This site on a MORN repeat protein from Bacteroidota mixes two kinds of chemistry. Its strands and loops present aromatic and aliphatic side chains among polar and charged ones, so a binder has to cover greasy surface without leaving buried polar groups unpaired. The binder is a nanobody, numbered sequentially along its chain. All structures here are models, and every effect on binding is a prediction drawn from them.

Target: MDFNKKNILTVTVIFLQLSCELPKTKNNVVVHYKKITANRELPQGVTINGLKQGLWIDYDTLGHFRSSVSFLNGIENGEFRIFGEFGKLVQKVDIQEGKYNGRFENYGENGKIYAMGNYKNNKKIGDWLYYDDNGVLTEQEKWDNGKMLSKKVFKK

Starting nanobody: QVQLVESGGGLVQAGGSLRLSCAASGYIDPNDAMGWFRQAPGKEREGVAAMQWDGRYTLYADSVKGRFTISRDKGKNTVYLQMDSLKPEDTATYYCAAFLPGLVGDDNAHWGQGTQVTVSS

Folding the sequences together gives this model.
């Protein structure tokens, strides 16, 4: 398989087949910005041919992160994060094809997880665990396809 | 199966106050959010305020921060929106919603029927 020799008949036949399959379009890539003040803007994310791709970030009026989510062909796909005051992480959830699918975590003011569990297609599944501000487990729930099967509350 | 019923809308002069209520019938997951959205004629629906049902966080639109306060009463299964220092641009139909945290998707949200707020100059 070596076409570097450029056999005229072979090249002609291959070239005719390739010309029928050549793309005629060019990707249109646009970087989007959010205006924070009259003279300050921050990058939000990218569209390719009008569809959001990759990480997209939103900001509050002081320019701190408010939220972030990744897109694939205009549909949320990847980790979604919500930030509180001063850009502190408050919540994180996995998304596949626009639906919660994977791990969910809520964070307290101490930076520790106070609630965690899993979703499948927007419905709670498996164990959901809750902690107090000292990191002590206070509650455990079990879920199947959005239906709570059991709940155990620990002392105090 | 959650039903949401808003009340408390009306006509008020600029600078005035209103308190919206949204009573929920049914279970609200403590990790889920409840909140308020609004839609003015000819505009897209926008978020106003939301809070996680267990009270751990609240979010406000920049246009209402400092003027509006979201709260809830777990015993009454009700979320409130206290609207102070109202402006004509706050005129809209206000909707209560219950939704998964972080994303407001139509598949996962339960919406009320809306209540009209009109602010005259």
């Amino acid at each position: 398989m070596d076409f570097n020799k450029k056999n005229i008949l072979t090249v002609t036949v291959i070239f005719l087949q390739l010309s029928c399959e050549l793309p005629k379009t060019k990707n249109n890539v646009v970087v989007h910005y959010k205006k924070i003040t009259a003279n300050r803007e921050l990058p939000q994310g990218v569209t390719i041919n009008g569809l959001k791709q990759g990480l997209w970030i939103d900001y509050d009026t002081l320019g701190h992160f408010r939220s972030s989510v990744s897109f694939l062909n205009g549909i949320e796909n990847g980790e979604f994060r919500i930030f509180g005051e001063f850009g502190k992480l408050v919540q994180k959830v996995d998304i596949q094809e626009g639906k919660y699918n994977g791990r969910f975590e809520n964070y307290g003011e101490n930076g520790k997880i106070y609630a965690m569990g899993n979703y499948k297609n927007n419905k709670k599944i498996g164990d959901w665990l809750y902690y107090d501000d000292n990191g002590v487990l206070t509650e455990q729930e079990k879920w199947d396809n959005g239906k709570m099967l059991s709940k155990k509350v620990f002392k105090k | 199966q959650v039903q949401l019923v808003e009340s408390g809308g009306g006509l008020v002069q600029a600078g005035g106050s209103l308190r919206l209520s949204c009573a929920a019938s049914g279970y609200i997951d403590p990790n889920d959010a409840m909140g308020w959205f609004r839609q003015a004629p000819g505009k897209e629906r926008e978020g106003v305020a939301a809070m996680q049902w267990d009270g751990r966080y609240t979010l406000y639109a920049d246009s209402v921060k400092g003027r509006f306060t979201i709260s809830r009463d777990k015993g009454k299964n009700t979320v409130y929106l206290q609207m102070d220092s109202l402006k004509p641009e706050d005129t809209a139909t206000y909707y209560c919603a219950a939704f998964l945290p972080g994303l407001v998707g139509d598949d996962n949200a339960h919406w009320g029927q809306g209540t009209q707020v009109t602010v005259s100059s």

Each candidate is compared with the parent sequence, meaning the best design up to that point.

## Candidate 1: L100A

The L100A variant looks like a far worse binder than the parent sequence in the prediction. L100, in CDR3, packs against target Y100, Y119 and N122, whereas the alanine variant has no reliable pose. A methyl group is probably too small to cover these rings.

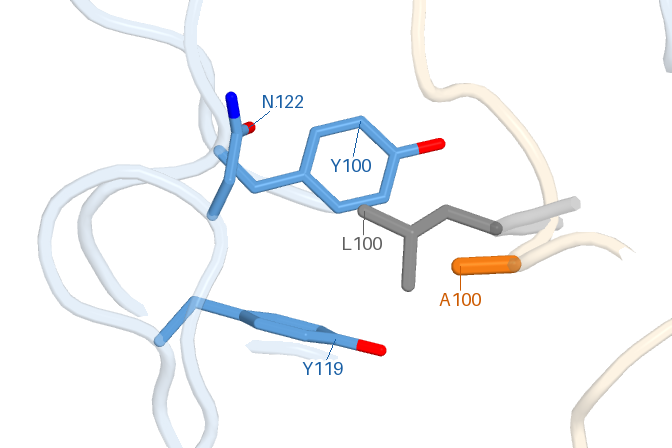
L100A beside target Y100, Y119 and N122, with the old side chain gray, the new one orange and target residues blue. These views use one predicted model apiece and draw its polar contacts as dashes; some don't hold up in repeat predictions, and the text doesn't count them.

## Candidate 2: N31L

The predicted interaction with the target benefits from N31L. In CDR1, asparagine touches target F104 and hydrogen-bonds to N106 and Y130. Leucine gives up those bonds and, in a shifted pose, packs against target F104, A115, W128 and Y130. This aromatic patch apparently values nonpolar contact more. N31L is carried forward.

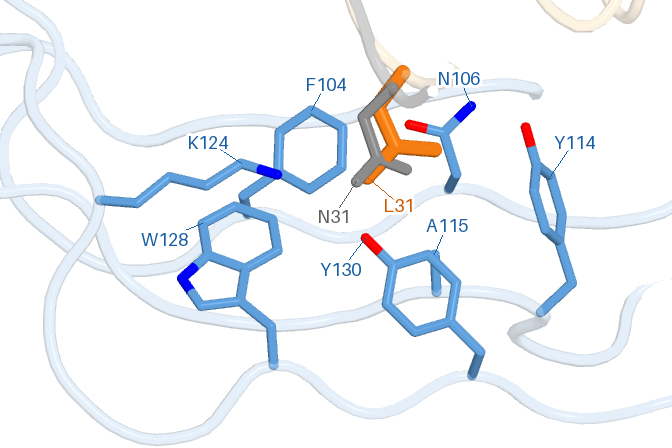
N31L with target F104, N106, A115, W128 and Y130.

## Candidate 3: Y57Q+L100G

For predicted binding, Y57Q+L100G is severely detrimental. The parent's Y57, in CDR2, rests on target I82 and V90, and its L100 on target Y100, Y119 and N122. The variant cannot be placed with confidence. Given L100A, losing the leucine could be enough, so the effect of Y57Q is unknown.

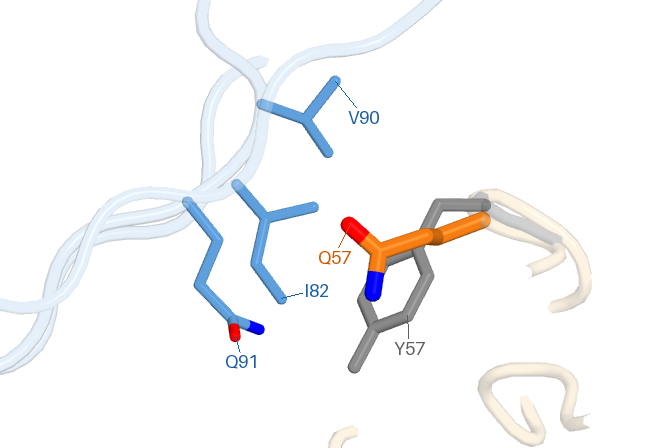
Y57Q near target I82, V90 and Q91, with the variant laid onto the earlier pose.

## Candidate 4: G102R

Under G102R, modeled binding is much worse. This CDR3 glycine only grazes target F80, I82, Q91 and Y100, and with arginine no dependable pose emerges. A long, charged side chain probably suits these mostly nonpolar surroundings poorly.

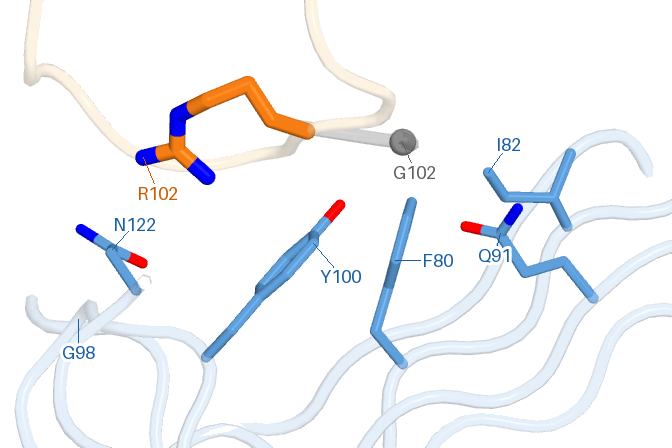
G102R with target F80, I82, Q91 and Y100.

## Candidate 5: G102L+G105M

The G102L+G105M variant is predicted to bind better than the parent sequence. Where glycine hardly reaches, L102 packs against target F80, I82, Q91, K92 and V93, and its backbone hydrogen-bonds to target Y100. Position 105, also in CDR3, has no lasting contact before or after. The pose shifts, costing some contacts, including a salt bridge from framework D62 to target K34. Added nonpolar packing is a plausible explanation, but neither substitution is tested alone. Both enter the parent sequence.

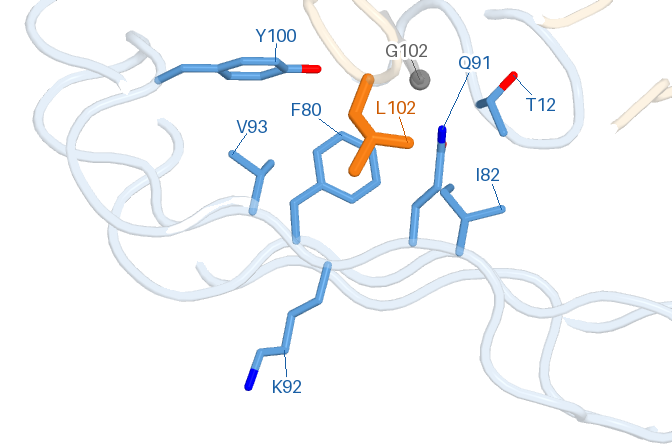
G102L with target F80, I82, Q91, K92, V93 and Y100.

## Candidate 6: D29W

The computed interaction suffers badly with D29W. The CDR1 aspartate forms a salt bridge with target K124, while the tryptophan variant finds no convincing pose. Lost charge pairing, added bulk or both could be responsible.

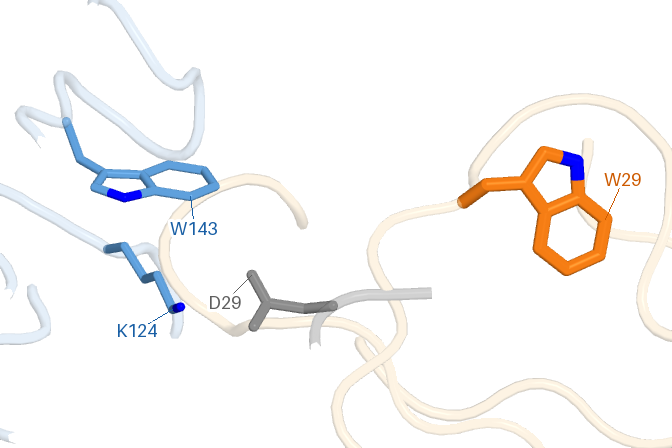
D29W near target K124 and W143, with the variant laid onto the earlier pose.

## Candidate 7: L100I

L100I is expected to be detrimental to binding. Isoleucine meets target Y100 and N122 just as leucine does, but the pose moves. Binder L102 leaves target F80 and V93, and binder Q52 loses its hydrogen bond to target Q91, although some packing appears elsewhere. Branching next to the backbone may change how CDR3 sits.

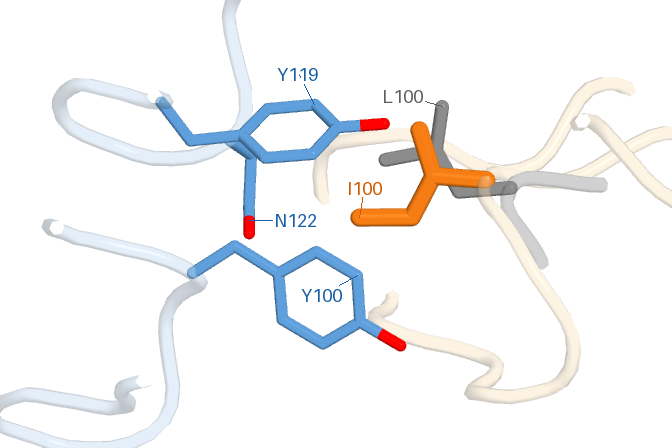
L100I with target Y100, Y119 and N122.

## Candidate 8: L31W

Under L31W, predicted binding is far worse. Leucine lies against target A115, W128 and Y130, while tryptophan keeps W128 and otherwise meets F104 and K124. As the pose shifts, binder Q52 loses its hydrogen bonds to target Q91 and Y114. The indole seems too large to sit where leucine does.

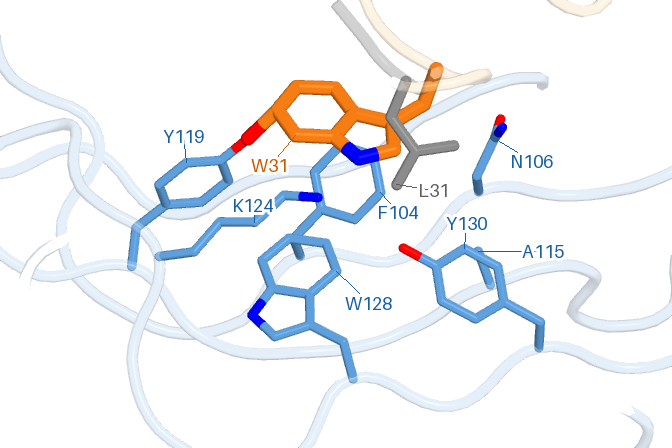
L31W with target F104, A115, K124, W128 and Y130.

## Candidate 9: L102G+M105S

In the models, L102G+M105S looks like a much poorer binder than the parent sequence. It removes the leucine that covers target F80, I82, Q91, K92 and V93, along with a methionine that has no stable contact, and the pose becomes uncertain. Lost packing likely contributes, but earlier parents dock with G102, so serine may matter too.

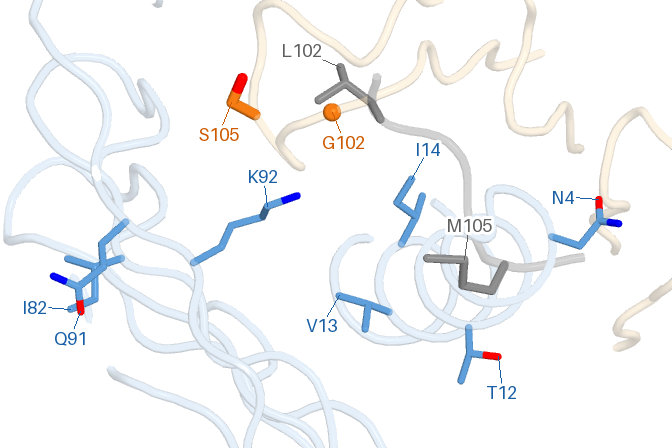
L102G+M105S, shown with target I82, Q91 and K92.

## Candidate 10: F99H

The predicted interaction is essentially unaffected by F99H. Neither side chain at this CDR3 position holds a persistent target contact, which may explain the tolerance. In a shifted pose, binder L100 gains target Y119 and binder L102 loses target V93. The parent keeps F99.

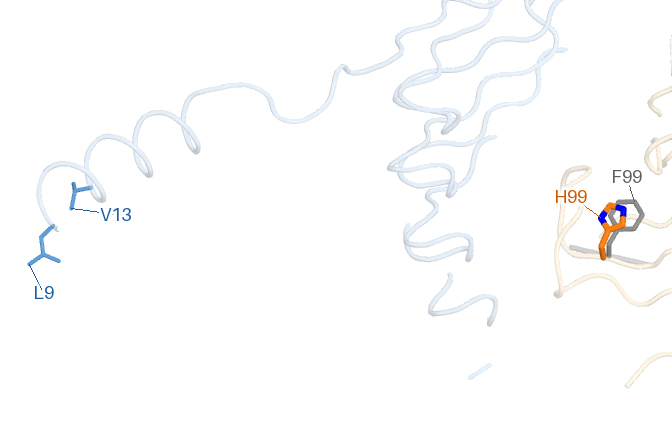
F99H with target L9 and V13.

## Candidate 11: P101G

For binding to the target, P101G is computed to be beneficial. The CDR3 proline packs against target F104, whereas glycine merely brushes target Q91, Y100 and F104. The new contacts lie nearby: the backbones of binder L100 and L102 hydrogen-bond to target Y100 and Q91, respectively, and binder M105 reaches target E76. Flexibility probably lets the loop settle differently, outweighing losses such as L102's packing on target F80 and V93. P101G joins the parent sequence.

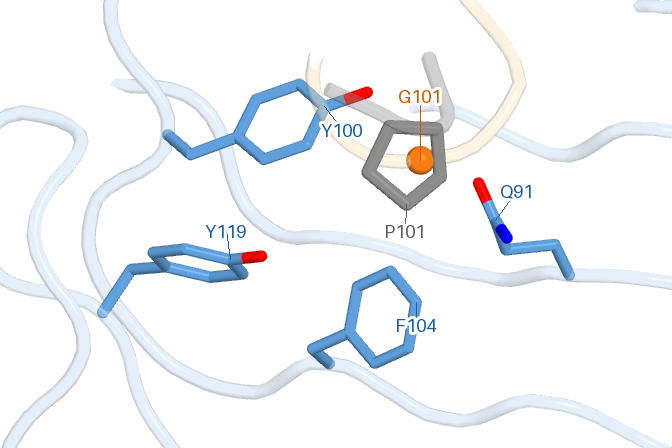
P101G with target Q91, Y100 and F104.

## Candidate 12: N108S

Under N108S, expected binding is about the same. The CDR3 asparagine skims target Y100 and N122, and serine packs against N122. Binder L100 gains target Y119, while binder D107 loses its backbone hydrogen bond to target N122. These changes may cancel, and N108 stays.

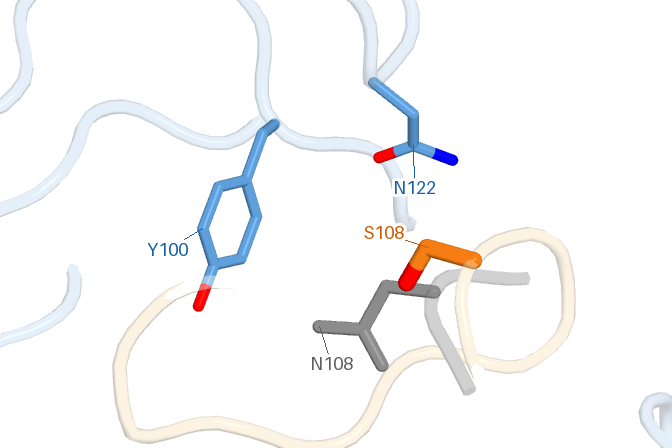
N108S with target Y100 and N122.

## Candidate 13: D107E

The D107E variant is modeled as neither a better nor a worse binder than the parent sequence. The CDR3 aspartate lies against target K99, and the longer glutamate forms a salt bridge with it. Both keep a backbone hydrogen bond to target N122. The shifted pose also brings binder K65 near target R66, and repulsion may offset the new bridge. D107 is retained.

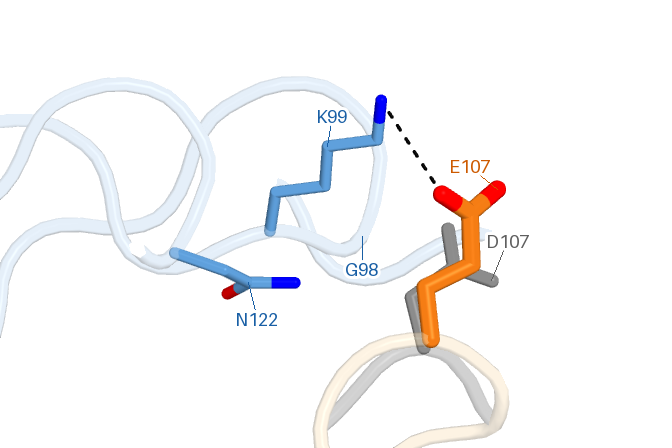
D107E with target G98, K99 and N122.

## Candidate 14: G101R

With G101R, the predicted interaction suffers. Unlike the barely engaged glycine, arginine forms a salt bridge with target E76, packs against F80 and I82, and hydrogen-bonds to Y100. However, the pose moves: binder L100 loses its backbone bond to target Y100 and its packing on N122, and binder D62 loses its salt bridge to target R66. The new contacts apparently do not repay these losses.

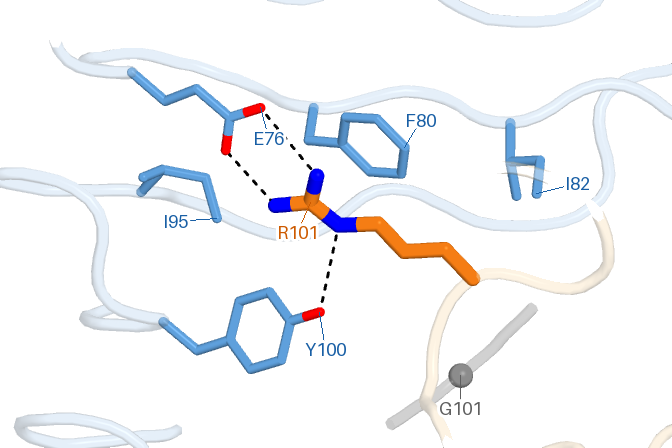
G101R with target E76, F80, I82 and Y100, the old binder laid onto the new pose.

## Candidate 15: L31Y+L102V

L31Y+L102V is predicted to be highly detrimental to binding. Tyrosine keeps target Y114 and hydrogen-bonds to D133, but abandons leucine's contacts with F104, A115, W128 and Y130. Valine keeps target I82 and trades Q91 for F80, V93 and a backbone bond to Y100. Leaving the aromatic patch is a plausible cost, though the two effects cannot be separated.

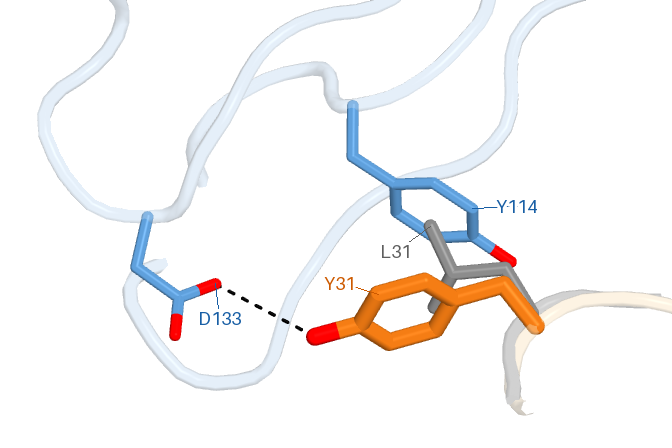
L31Y with target Y114 and D133, the old binder laid onto the new pose.

## Candidate 16: Y57R+L102T

Under Y57R+L102T, computed binding is far worse. Arginine still touches target V90 but lacks tyrosine's hydrogen bond to the backbone of target Y107. Threonine retains target I82 and a hydrogen bond to Q91, but loses leucine's packing on Q91. In the shifted pose, binder L31 leaves target F104, and binder M105 leaves target I95 and K99. Either substitution could be responsible, as both add polarity against nonpolar surface.

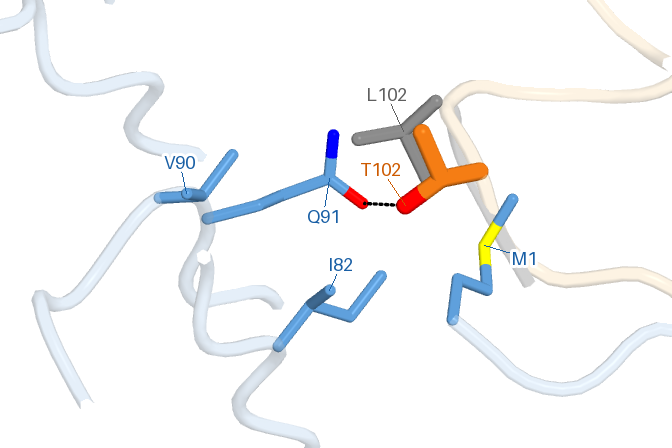
L102T with target I82, V90 and Q91.

## What the target favors

The best design is candidate 11, which carries N31L+P101G+G102L+G105M. It has a confidently modeled interface and is predicted to bind far better than the starting nanobody.

Final nanobody: QVQLVESGGGLVQAGGSLRLSCAASGYIDPLDAMGWFRQAPGKEREGVAAMQWDGRYTLYADSVKGRFTISRDKGKNTVYLQMDSLKPEDTATYYCAAFLGLLVMDDNAHWGQGTQVTVSS

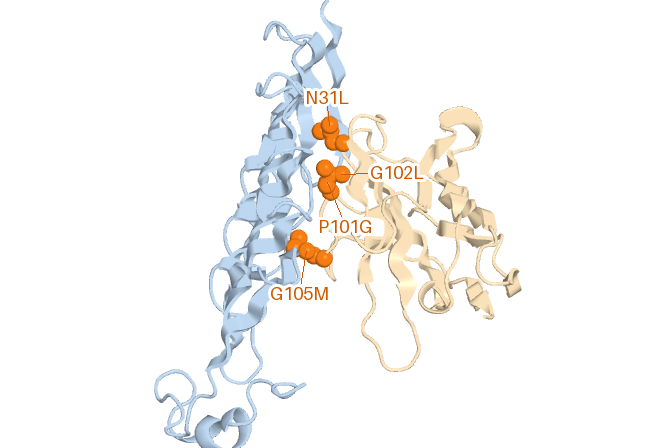
The final complex, with the target pale blue, the binder pale orange and side chains that differ from the start as orange spheres.

The predictions favor medium-sized aliphatic side chains on this target's aromatic surface. Binder L31 covers target F104, Y114, A115, W128 and Y130, and binder L100 sits against target Y100 and N122. Glycine at 101 seems to help CDR3 make backbone hydrogen bonds. L102, on target I82 and Q91, and M105, on target I95, K99 and their neighbors, are favored as a pair, with the unchanged L103 on target F80.

Polar contacts complete the modeled interface: binder D29 pairs with target K124, binder D62 with target R66, and CDR2 hydrogen-bonds to target N106, Y107 and Y114. Of these, only D29 is tested alone. Binder positions 99, 107 and 108 tolerate the substitutions tried.

The models disfavor tryptophan at binder positions 29 and 31, alanine or isoleucine at 100, and arginine at 101 or 102. They also caution against adding a salt bridge when the pose that comes with it disrupts existing contacts.